# Designing an antibody Fv against pyridoxamine 5'-phosphate oxidase

The target is pyridoxamine 5'-phosphate oxidase from an unclassified Brooklawnia.

Target sequence: MTIPVDVDQLAKVLGRFGPGYLLTLKPPQADGPAVKVHCVDPVFDDGRLLVPCEHRSAIDNAGQDPRVTIVWPPLVHHGHSLIVDGSAAVHRDRLVVDIVGAILHRPDAHSDGPDWVFGD

Starting Fv, with heavy (HC) and light (LC) chains each numbered sequentially: VH: EVKLLESGGGLVQPGGSQKLSCAASGFSFDGFRMSWVRQAPGKGLEWIGEIKAKTGETNYTPSLKDKFIISRDNAKNTLYLQMSKVRSEDTALYYCARGYNSALAYWGQGTTLTVSS VL: DIVMTQAAFSNPVTLGTSASISCRSSKSVLSDRGEYELYWYLQKPGQSPQLLIYQASNRFSGVPDRFSSSGSGTDFTLRISRVEAEDVGVYYCAQNLDGLTTFGGGTKLEIK

Here is the predicted structure of the unmutated complex.
Amino acid sequence: MTIPVDVDQLAKVLGRFGPGYLLTLKPPQADGPAVKVHCVDPVFDDGRLLVPCEHRSAIDNAGQDPRVTIVWPPLVHHGHSLIVDGSAAVHRDRLVVDIVGAILHRPDAHSDGPDWVFGD
Amino acid sequence: EVKLLESGGGLVQPGGSQKLSCAASGFSFDGFRMSWVRQAPGKGLEWIGEIKAKTGETNYTPSLKDKFIISRDNAKNTLYLQMSKVRSEDTALYYCARGYNSALAYWGQGTTLTVSS
Amino acid sequence: DIVMTQAAFSNPVTLGTSASISCRSSKSVLSDRGEYELYWYLQKPGQSPQLLIYQASNRFSGVPDRFSSSGSGTDFTLRISRVEAEDVGVYYCAQNLDGLTTFGGGTKLEIK
């Protein structure tokens, strides 16, 4: 089950989650898994996500391929995950992520968890 | 739907003070920078300043820095513009605007301040 | 302060043809992120301004693809292909380098 999230509401949606996980793409010929994952605390600011990230591999990967995904797990059992796809630019010690799309997602097997209700 | 509604304009005496408000709805107010822009009758747009979403930091057009104070109340979804020592050249339509990637993406209809002698 | 310069009037255009509006900044509007902090707004008669283009080349949501912007450094052009009657108004460029916004004087688009 997928629910689109408008950028105009994303700051409020983020307030219902804990830390996120940043996925970056390794170079095509790198050994091992294609994706590197780091725990991050992204901040929504004026239509972008600011991702403080001191991990060199995430910064290097984003510099080579700007496609990134950030996933926030639900804080409640069988709740929704927040998934944001974006395009990252490296700026100093952080990533500035232009948002391509944002969704709330859970598998059908988790439909016994609470429904998502927008609003305050 | 993003909505911005300015208020607090009207007739003000020269040398006086005025506070304008901008009521916001339809978006996560505390996630976006907010700005004030004015337009004197028959003239172009003049940026007054902005206030950041997270830090509350303000920036102003340098020549206007001592005349205006921008503030926001995120609990009330309201942007404010405090003016002091108004003069006839401050007669204008005052817009509030919501940011998006540093642009002024959504604008209110404006509220008119008239400074008369 | 960065001064934004525009001609006050464009050449009048025939409906369905192309128009171009120029904007020049007094210094480069390239940020340390590598983005041009150049913005285009339209103010139709009796209306509030509306955003057309942000960061030199990105159309804002809902803006028709007949609007485009080109340029670099200090010289930028807004192009409107297939001009329609609803495109009449005053076009402003603006820069937002270092958190300070300045508008150009505006260019009035006129239809023949």
């Amino acid at each position: 089950m997928t629910i689109p999230v408008d950028v105009d509401q994303l700051a409020k949606v983020l307030g219902r989650f804990g830390p996120g996980y940043l996925l970056t793409l390794k170079p095509p010929q790198a050994d091992g898994p294609a994706v590197k994952v780091h725990c991050v605390d992204p901040v929504f600011d004026d239509g972008r996500l600011l991702v403080p990230c001191e991990h060199r591999s995430a910064i290097d990967n984003a510099g080579q391929d700007p496609r990134v995904t950030i996933v926030w797990p639900p804080l409640v059992h069988h709740g929704h995950s927040l998934i944001v796809d974006g395009s990252a630019a490296v700026h100093r010690d952080r990533l500035v992520v232009d948002i391509v799309g944002a969704i709330l997602h859970r598998p059908d097997a988790h439909s016994d968890g609470p429904d998502w209700v927008f609003g305050d | 739907e993003v909505k911005l509604l300015e208020s607090g304009g009207g007739l003000v005496q020269p040398g006086g003070s005025q506070k304008l408000s901008c009521a916001a709805s339809g978006f996560s107010f505390d996630g976006f920078r907010m700005s004030w822009v004015r337009q004197a009758p028959g003239k172009g747009l003049e940026w007054i300043g902005e206030i950041k979403a997270k830090t509350g930091e303000t920036n102003y057009t340098p020549s206007l820095k001592d005349k205006f104070i921008i503030s926001r109340d995120n609990a009330k979804n309201t942007l404010y513009l405090q003016m002091s020592k108004v003069r006839s050249e401050d007669t204008a339509l005052y817009y509030c605007a919501r940011g998006y990637n540093s642009a002024l993406a959504y604008w209110g209809q404006g509220t008119t301040l008239t400074v008369s002698s | 302060d960065i001064v934004m310069t525009q001609a006050a009037f464009s050449n009048p255009v025939t409906l369905g043809t192309s128009a171009s509006i120029s904007c020049r900044s007094s210094k480069s509007v390239l940020s340390d992120r590598g983005e041009y902090e150049l913005y285009w707004y339209l103010q139709k008669p009796g209306q509030s301004p509306q955003l057309l283009i942000y960061q030199a080349s990105n159309r804002f949501s809902g803006v028709p693809d007949r609007f485009s912007s080109s340029g670099s450094g200090t010289d930028f052009t807004l192009r409107i292909s297939r001009v329609e009657a609803e495109d009449v108004g005053v076009y402003y460029c603006a820069q937002n380098l270092d958190g300070l916004t300045t508008f150009g004087g505006g260019t009035k688009l006129e239809i023949k």

All structures and binding effects here are computed, and none has been measured.

## The heavy-chain loops at target Asp8 and Asp46

The first variant puts leucine in place of HC Phe27 and glycine in place of HC Ser102. The phenylalanine lies against target Asp8, and the serine hydrogen-bonds to Asp46 through a backbone contact. In this variant, the binder's predicted hold on the target is far weaker. No reliable bound arrangement emerges. Lost packing or a floppier CDR-H3 could be responsible, but the two effects cannot be separated.

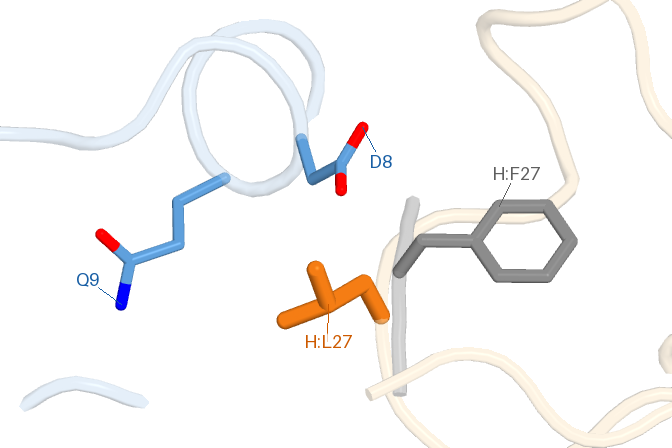
Leucine in place of HC Phe27 near target Asp8 and Gln9, with the old side chain gray, the new one orange and target residues blue. Here and below, any dashes link polar atoms that lie close in one sampled model; some don't hold up in repeat predictions, and the text doesn't count them.

Back on the starting design, tyrosine goes in place of HC Arg33, which meets target Asp46 with a salt bridge, packing and a backbone hydrogen bond. Probably, this leaves the binder binding much less tightly. The model cannot place it with confidence. Tyrosine has no positive charge to offer the aspartate, so the missing salt bridge is the likely cause.

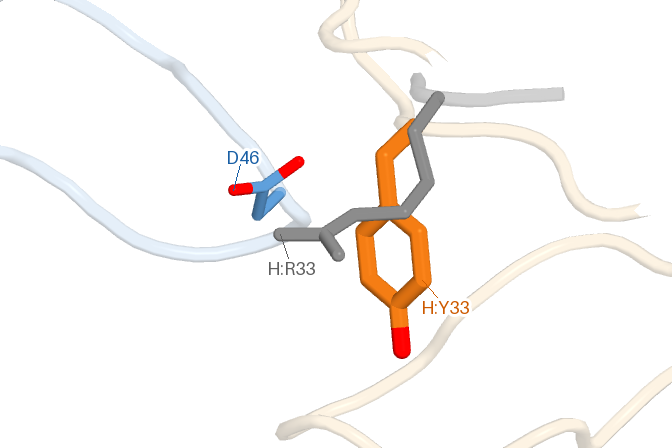
Tyrosine in place of HC Arg33, with target Asp46.

## CDR-L1 and target Arg92

Next comes serine in place of LC Asp32, the salt-bridge partner of Arg92 in a target loop. The substitution is predicted to render the binder far less potent at binding the target, and its position becomes uncertain. Serine is short and neutral, which suggests that a hydroxyl cannot stand in for this charge pair.

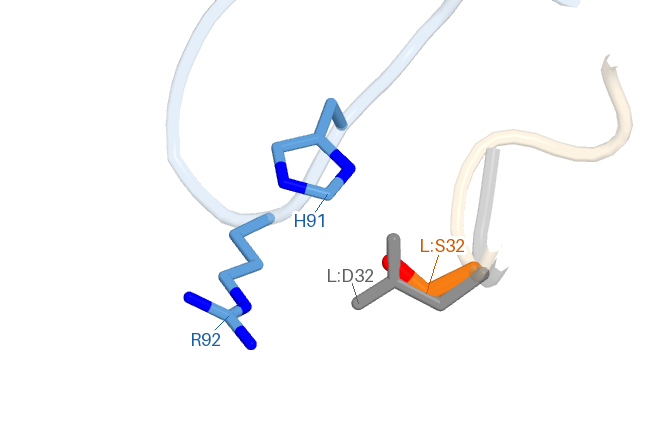
Serine in place of LC Asp32, with target His91 and Arg92.

## CDR-H3 from base to tip

HC Tyr106, at the base of CDR-H3, only grazes target Asp8. With aspartate in its place, the modelled variant looks like a much worse binder than the best design so far, still the starting one. There is no dependable complex to inspect. Repulsion from Asp8 is conceivable, though so is the loss of the ring.

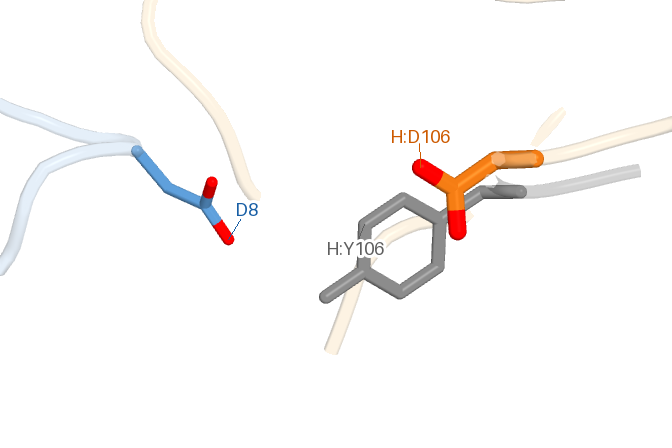
Aspartate in place of HC Tyr106, with target Asp8.

Valine in place of HC Tyr106 brings a small, neutral side chain to that same glancing contact. The computed result is far weaker binding, again without a settled position. Charge cannot account for both substitutions, and the slight contact explains neither. The tyrosine may instead support the shape of the binder's own loops.

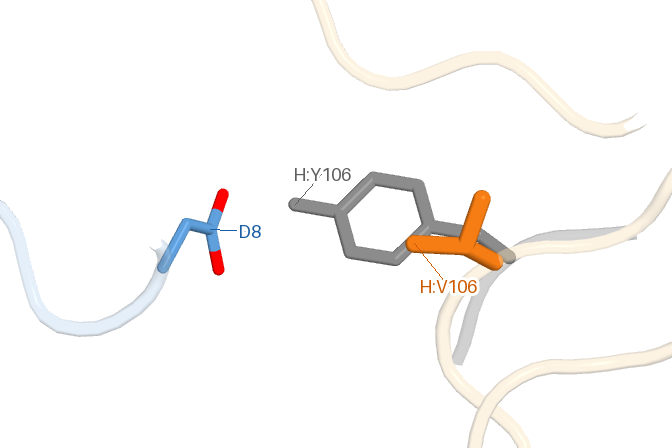
Valine in place of HC Tyr106, laid onto the earlier design's pose beside target Asp8.

Toward the loop's tip, methionine goes in place of HC Asn101, which makes backbone hydrogen bonds with target Asp46 and rests on Arg48. In the methionine variant, the predicted hold on the target is stronger, and this becomes the best design so far. The hydrogen bonds survive, while packing now takes in Gly47 and Asp98 as well as Arg48. A longer, flexible side chain plausibly covers more surface without disturbing the backbone.

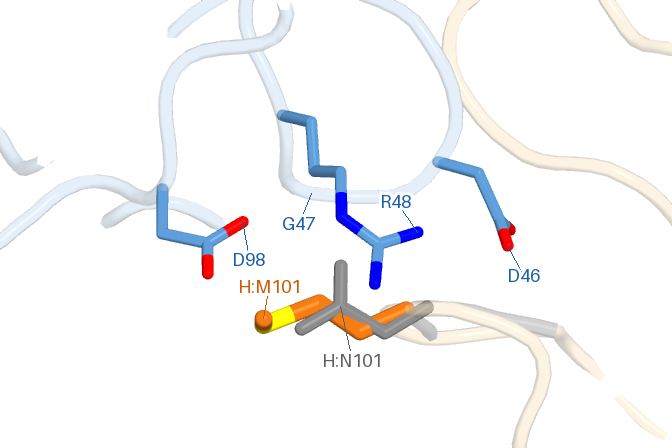
Methionine in place of HC Asn101, with target Asp46, Gly47, Arg48 and Asp98.

## CDR-H1 and CDR-H3 between the target's helix and loop

With Met101 carried forward, the next substitution is methionine in place of HC Phe32. This ring sits against target Asp8, Phe44 and Asp46, spanning a helix, a strand and a loop. The change probably leaves the binder binding far less tightly. No trustworthy docking results, perhaps because a flexible chain cannot fill the space as a flat, rigid ring does.

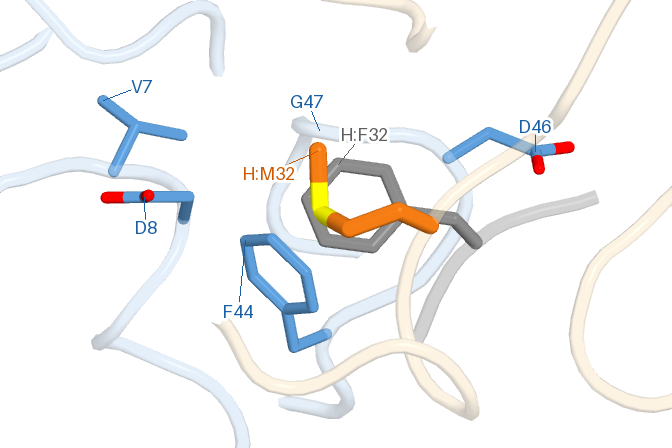
Methionine in place of HC Phe32, with target Asp8, Phe44 and Asp46.

Tyrosine in place of HC Phe32 keeps the ring that meets those residues and adds a hydroxyl. In the prediction, this renders the binder much less potent at binding, with no clear placement on the target. Being aromatic is apparently not enough. The site seems fitted closely to phenylalanine, with little room for an extra polar group.

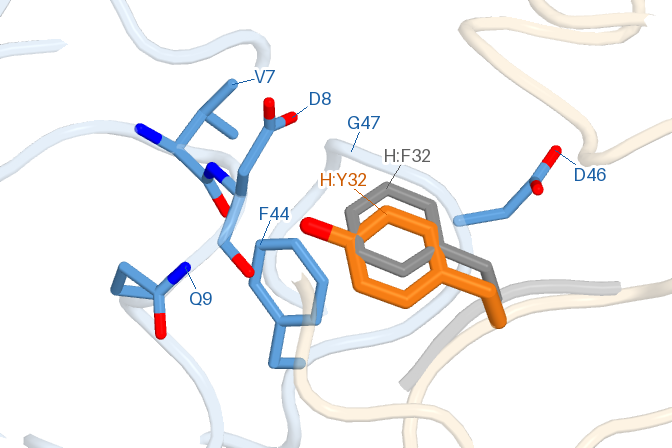
Tyrosine in place of HC Phe32, laid onto the earlier design's pose among target Asp8, Phe44 and Asp46.

Another variant combines histidine in place of HC Tyr100 with glycine in place of HC Ser102. At this stage the tyrosine contacts target Val7 and Gly47, and the serine keeps its hydrogen bond to Asp46. The pair looks, computationally, like a far worse binder than the best design so far, and its binding mode is unresolved. Gly102 is shared with the first variant, making it a suspect, but it is never tested alone. The smaller, more polar histidine could also matter.

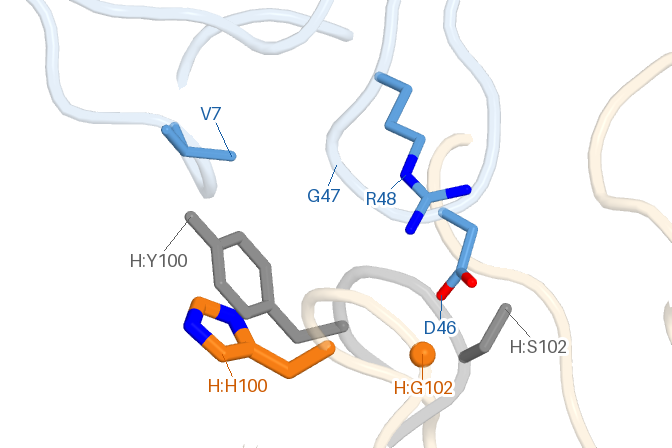
Histidine in place of HC Tyr100 and glycine in place of HC Ser102, with target Val7, Asp46, Gly47 and Arg48.

Serine then goes in place of HC Asp30, which just brushes Ala11 on the target helix. Computed binding is much weaker, and no convincing complex forms. So faint a contact does not explain the size of the effect.

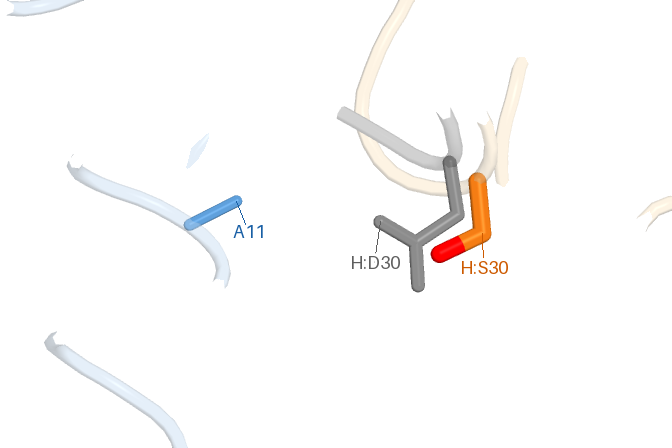
Serine in place of HC Asp30, laid onto the earlier design's pose near target Ala11.

## CDR-H2 and the target strand at Val43

HC Lys54 leans on target Val43. With leucine in its place, the binder's modelled hold on the target is stronger, and Leu54 joins Met101 in the best design so far. Leucine packs against both Val43 and Asp45, and HC Tyr100 gains a backbone hydrogen bond to Asp46. A branched, nonpolar side chain likely suits the exposed valine better than a charged one, even with an aspartate nearby.

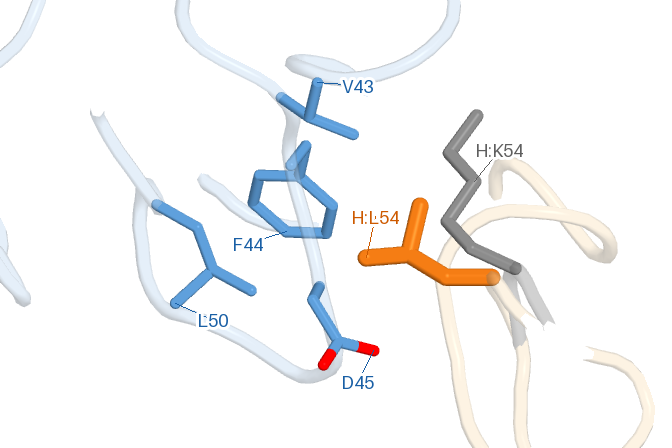
Leucine in place of HC Lys54, with target Val43, Phe44, Asp45 and Leu50.

## CDR-H3 along the Asp46 loop

On this new background, proline goes in place of HC Met101, which hydrogen-bonds through its backbone to target Asp46 and lies on Arg48. Proline is expected to leave the binder binding far less tightly. The model finds no secure fit. Proline lacks an amide hydrogen and restricts the backbone's angles, so it likely disrupts the pairing that asparagine and methionine both allow.

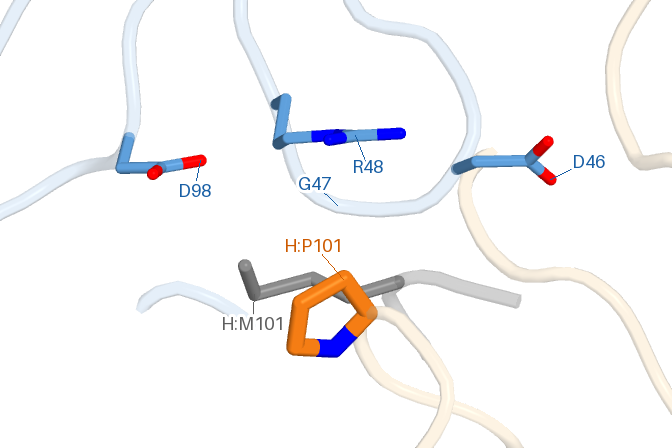
Proline in place of HC Met101, with target Asp46, Gly47, Arg48 and Asp98.

Phenylalanine in place of HC Tyr100 removes the hydroxyl from a residue that now covers target Gly47 and shares a backbone hydrogen bond with Asp46. By prediction, this renders the binder about as potent at binding as before, and Tyr100 stays. Phenylalanine makes both of the same contacts, suggesting that the hydroxyl contributes little.

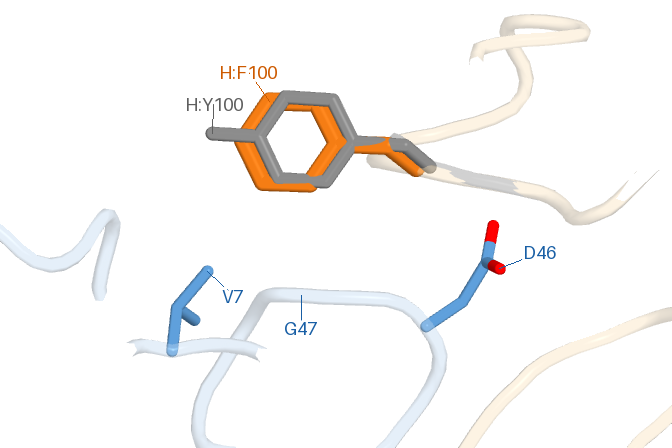
Phenylalanine in place of HC Tyr100, with target Val7, Asp46 and Gly47.

## Contacts with the target's helix and strands

The next variant has alanine in place of HC Ser28 and glutamine in place of HC Met101. The serine pairs backbone to backbone with target Asp8 and also hydrogen-bonds to the main chain of Asp8 and Lys12. The methionine contacts Asp46 and Arg48. In the model, this variant looks like a better binder than the best design so far, and both substitutions are kept.

Ala28 retains the backbone pairing and trades the hydroxyl's bonds for packing on Gln9, Ala11 and Lys12. Gln101 reproduces methionine's contacts. A methyl group may sit well against the helix, and glutamine offers similar reach with a polar tip, but neither can be credited separately.

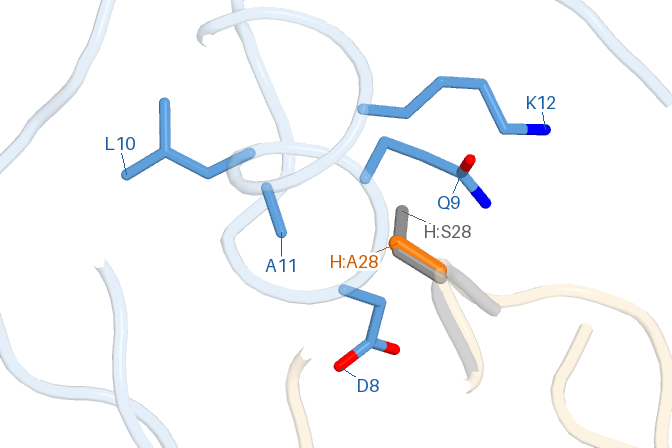
Alanine in place of HC Ser28, with target Asp8, Gln9, Ala11 and Lys12.

From there, leucine goes in place of both HC Phe32 and LC Arg33. The phenylalanine still meets target Asp8, Phe44 and Asp46, while the arginine touches His91 and lies close to the like-charged Arg48. The calculation gives far weaker binding and no well-defined complex. Losing Phe32 could be enough, given the earlier substitutions there, so the effect of relieving the light chain's charge repulsion remains unknown.

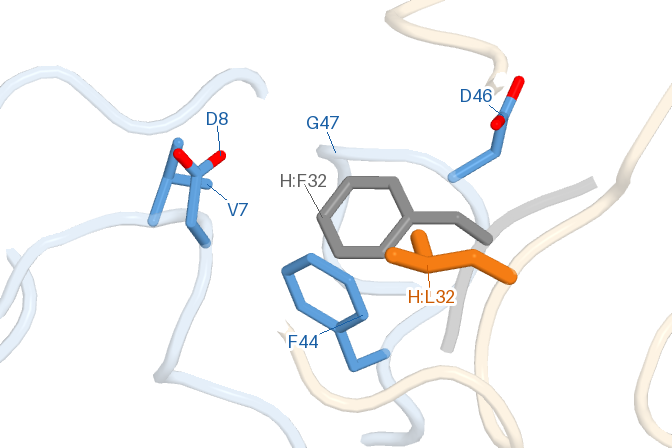
Leucine in place of HC Phe32, laid onto the earlier design's pose with target Asp8, Phe44 and Asp46.

## The whole interface

The overall best design carries HC Ala28, Leu54 and Gln101. It is predicted to bind far better than the starting Fv, with a confidently modelled interface.

Final sequence: VH: EVKLLESGGGLVQPGGSQKLSCAASGFAFDGFRMSWVRQAPGKGLEWIGEIKALTGETNYTPSLKDKFIISRDNAKNTLYLQMSKVRSEDTALYYCARGYQSALAYWGQGTTLTVSS VL: DIVMTQAAFSNPVTLGTSASISCRSSKSVLSDRGEYELYWYLQKPGQSPQLLIYQASNRFSGVPDRFSSSGSGTDFTLRISRVEAEDVGVYYCAQNLDGLTTFGGGTKLEIK

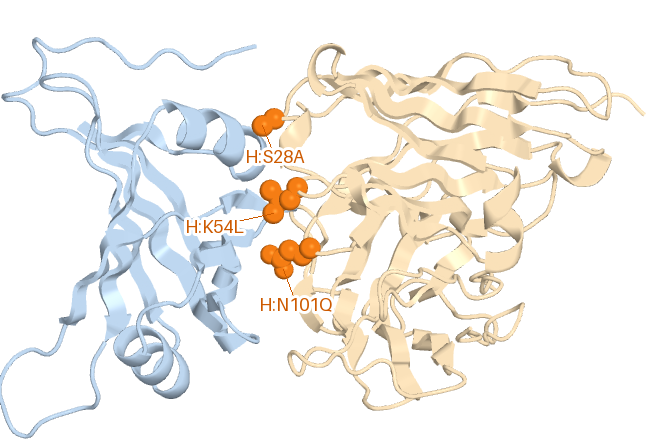
The final complex, with the target pale blue, the binder pale orange and side chains that differ from the start as orange spheres.

The predictions favor a binder centered on target Asp46, with a salt bridge from HC Arg33 and backbone hydrogen bonds involving HC Gly31, Arg33, Gln101 and Ser102. HC Phe32 links this loop to the helix, where HC Phe27 packs on Asp8 and HC Arg98 pairs with its charge. On the light-chain side, target Arg92 wants an acidic partner at LC 32, while target Arg48 is met by LC Glu35 and Gln55.

Around that core, the predictions favor leucine at HC 54 against target Val43, a long, flexible side chain at HC 101 over Arg48, and tyrosine or phenylalanine at HC 100 over Gly47. Alanine at HC 28 is supported only together with Gln101.

They disfavor breaking the salt bridges to target Asp46 and Arg92, replacing HC Phe32 even with tyrosine, and putting proline at HC 101. Glycine at HC 102 remains suspect. HC Asp30 and Tyr106 are also best retained, since predicted binding depends on them far more than their slight contacts suggest.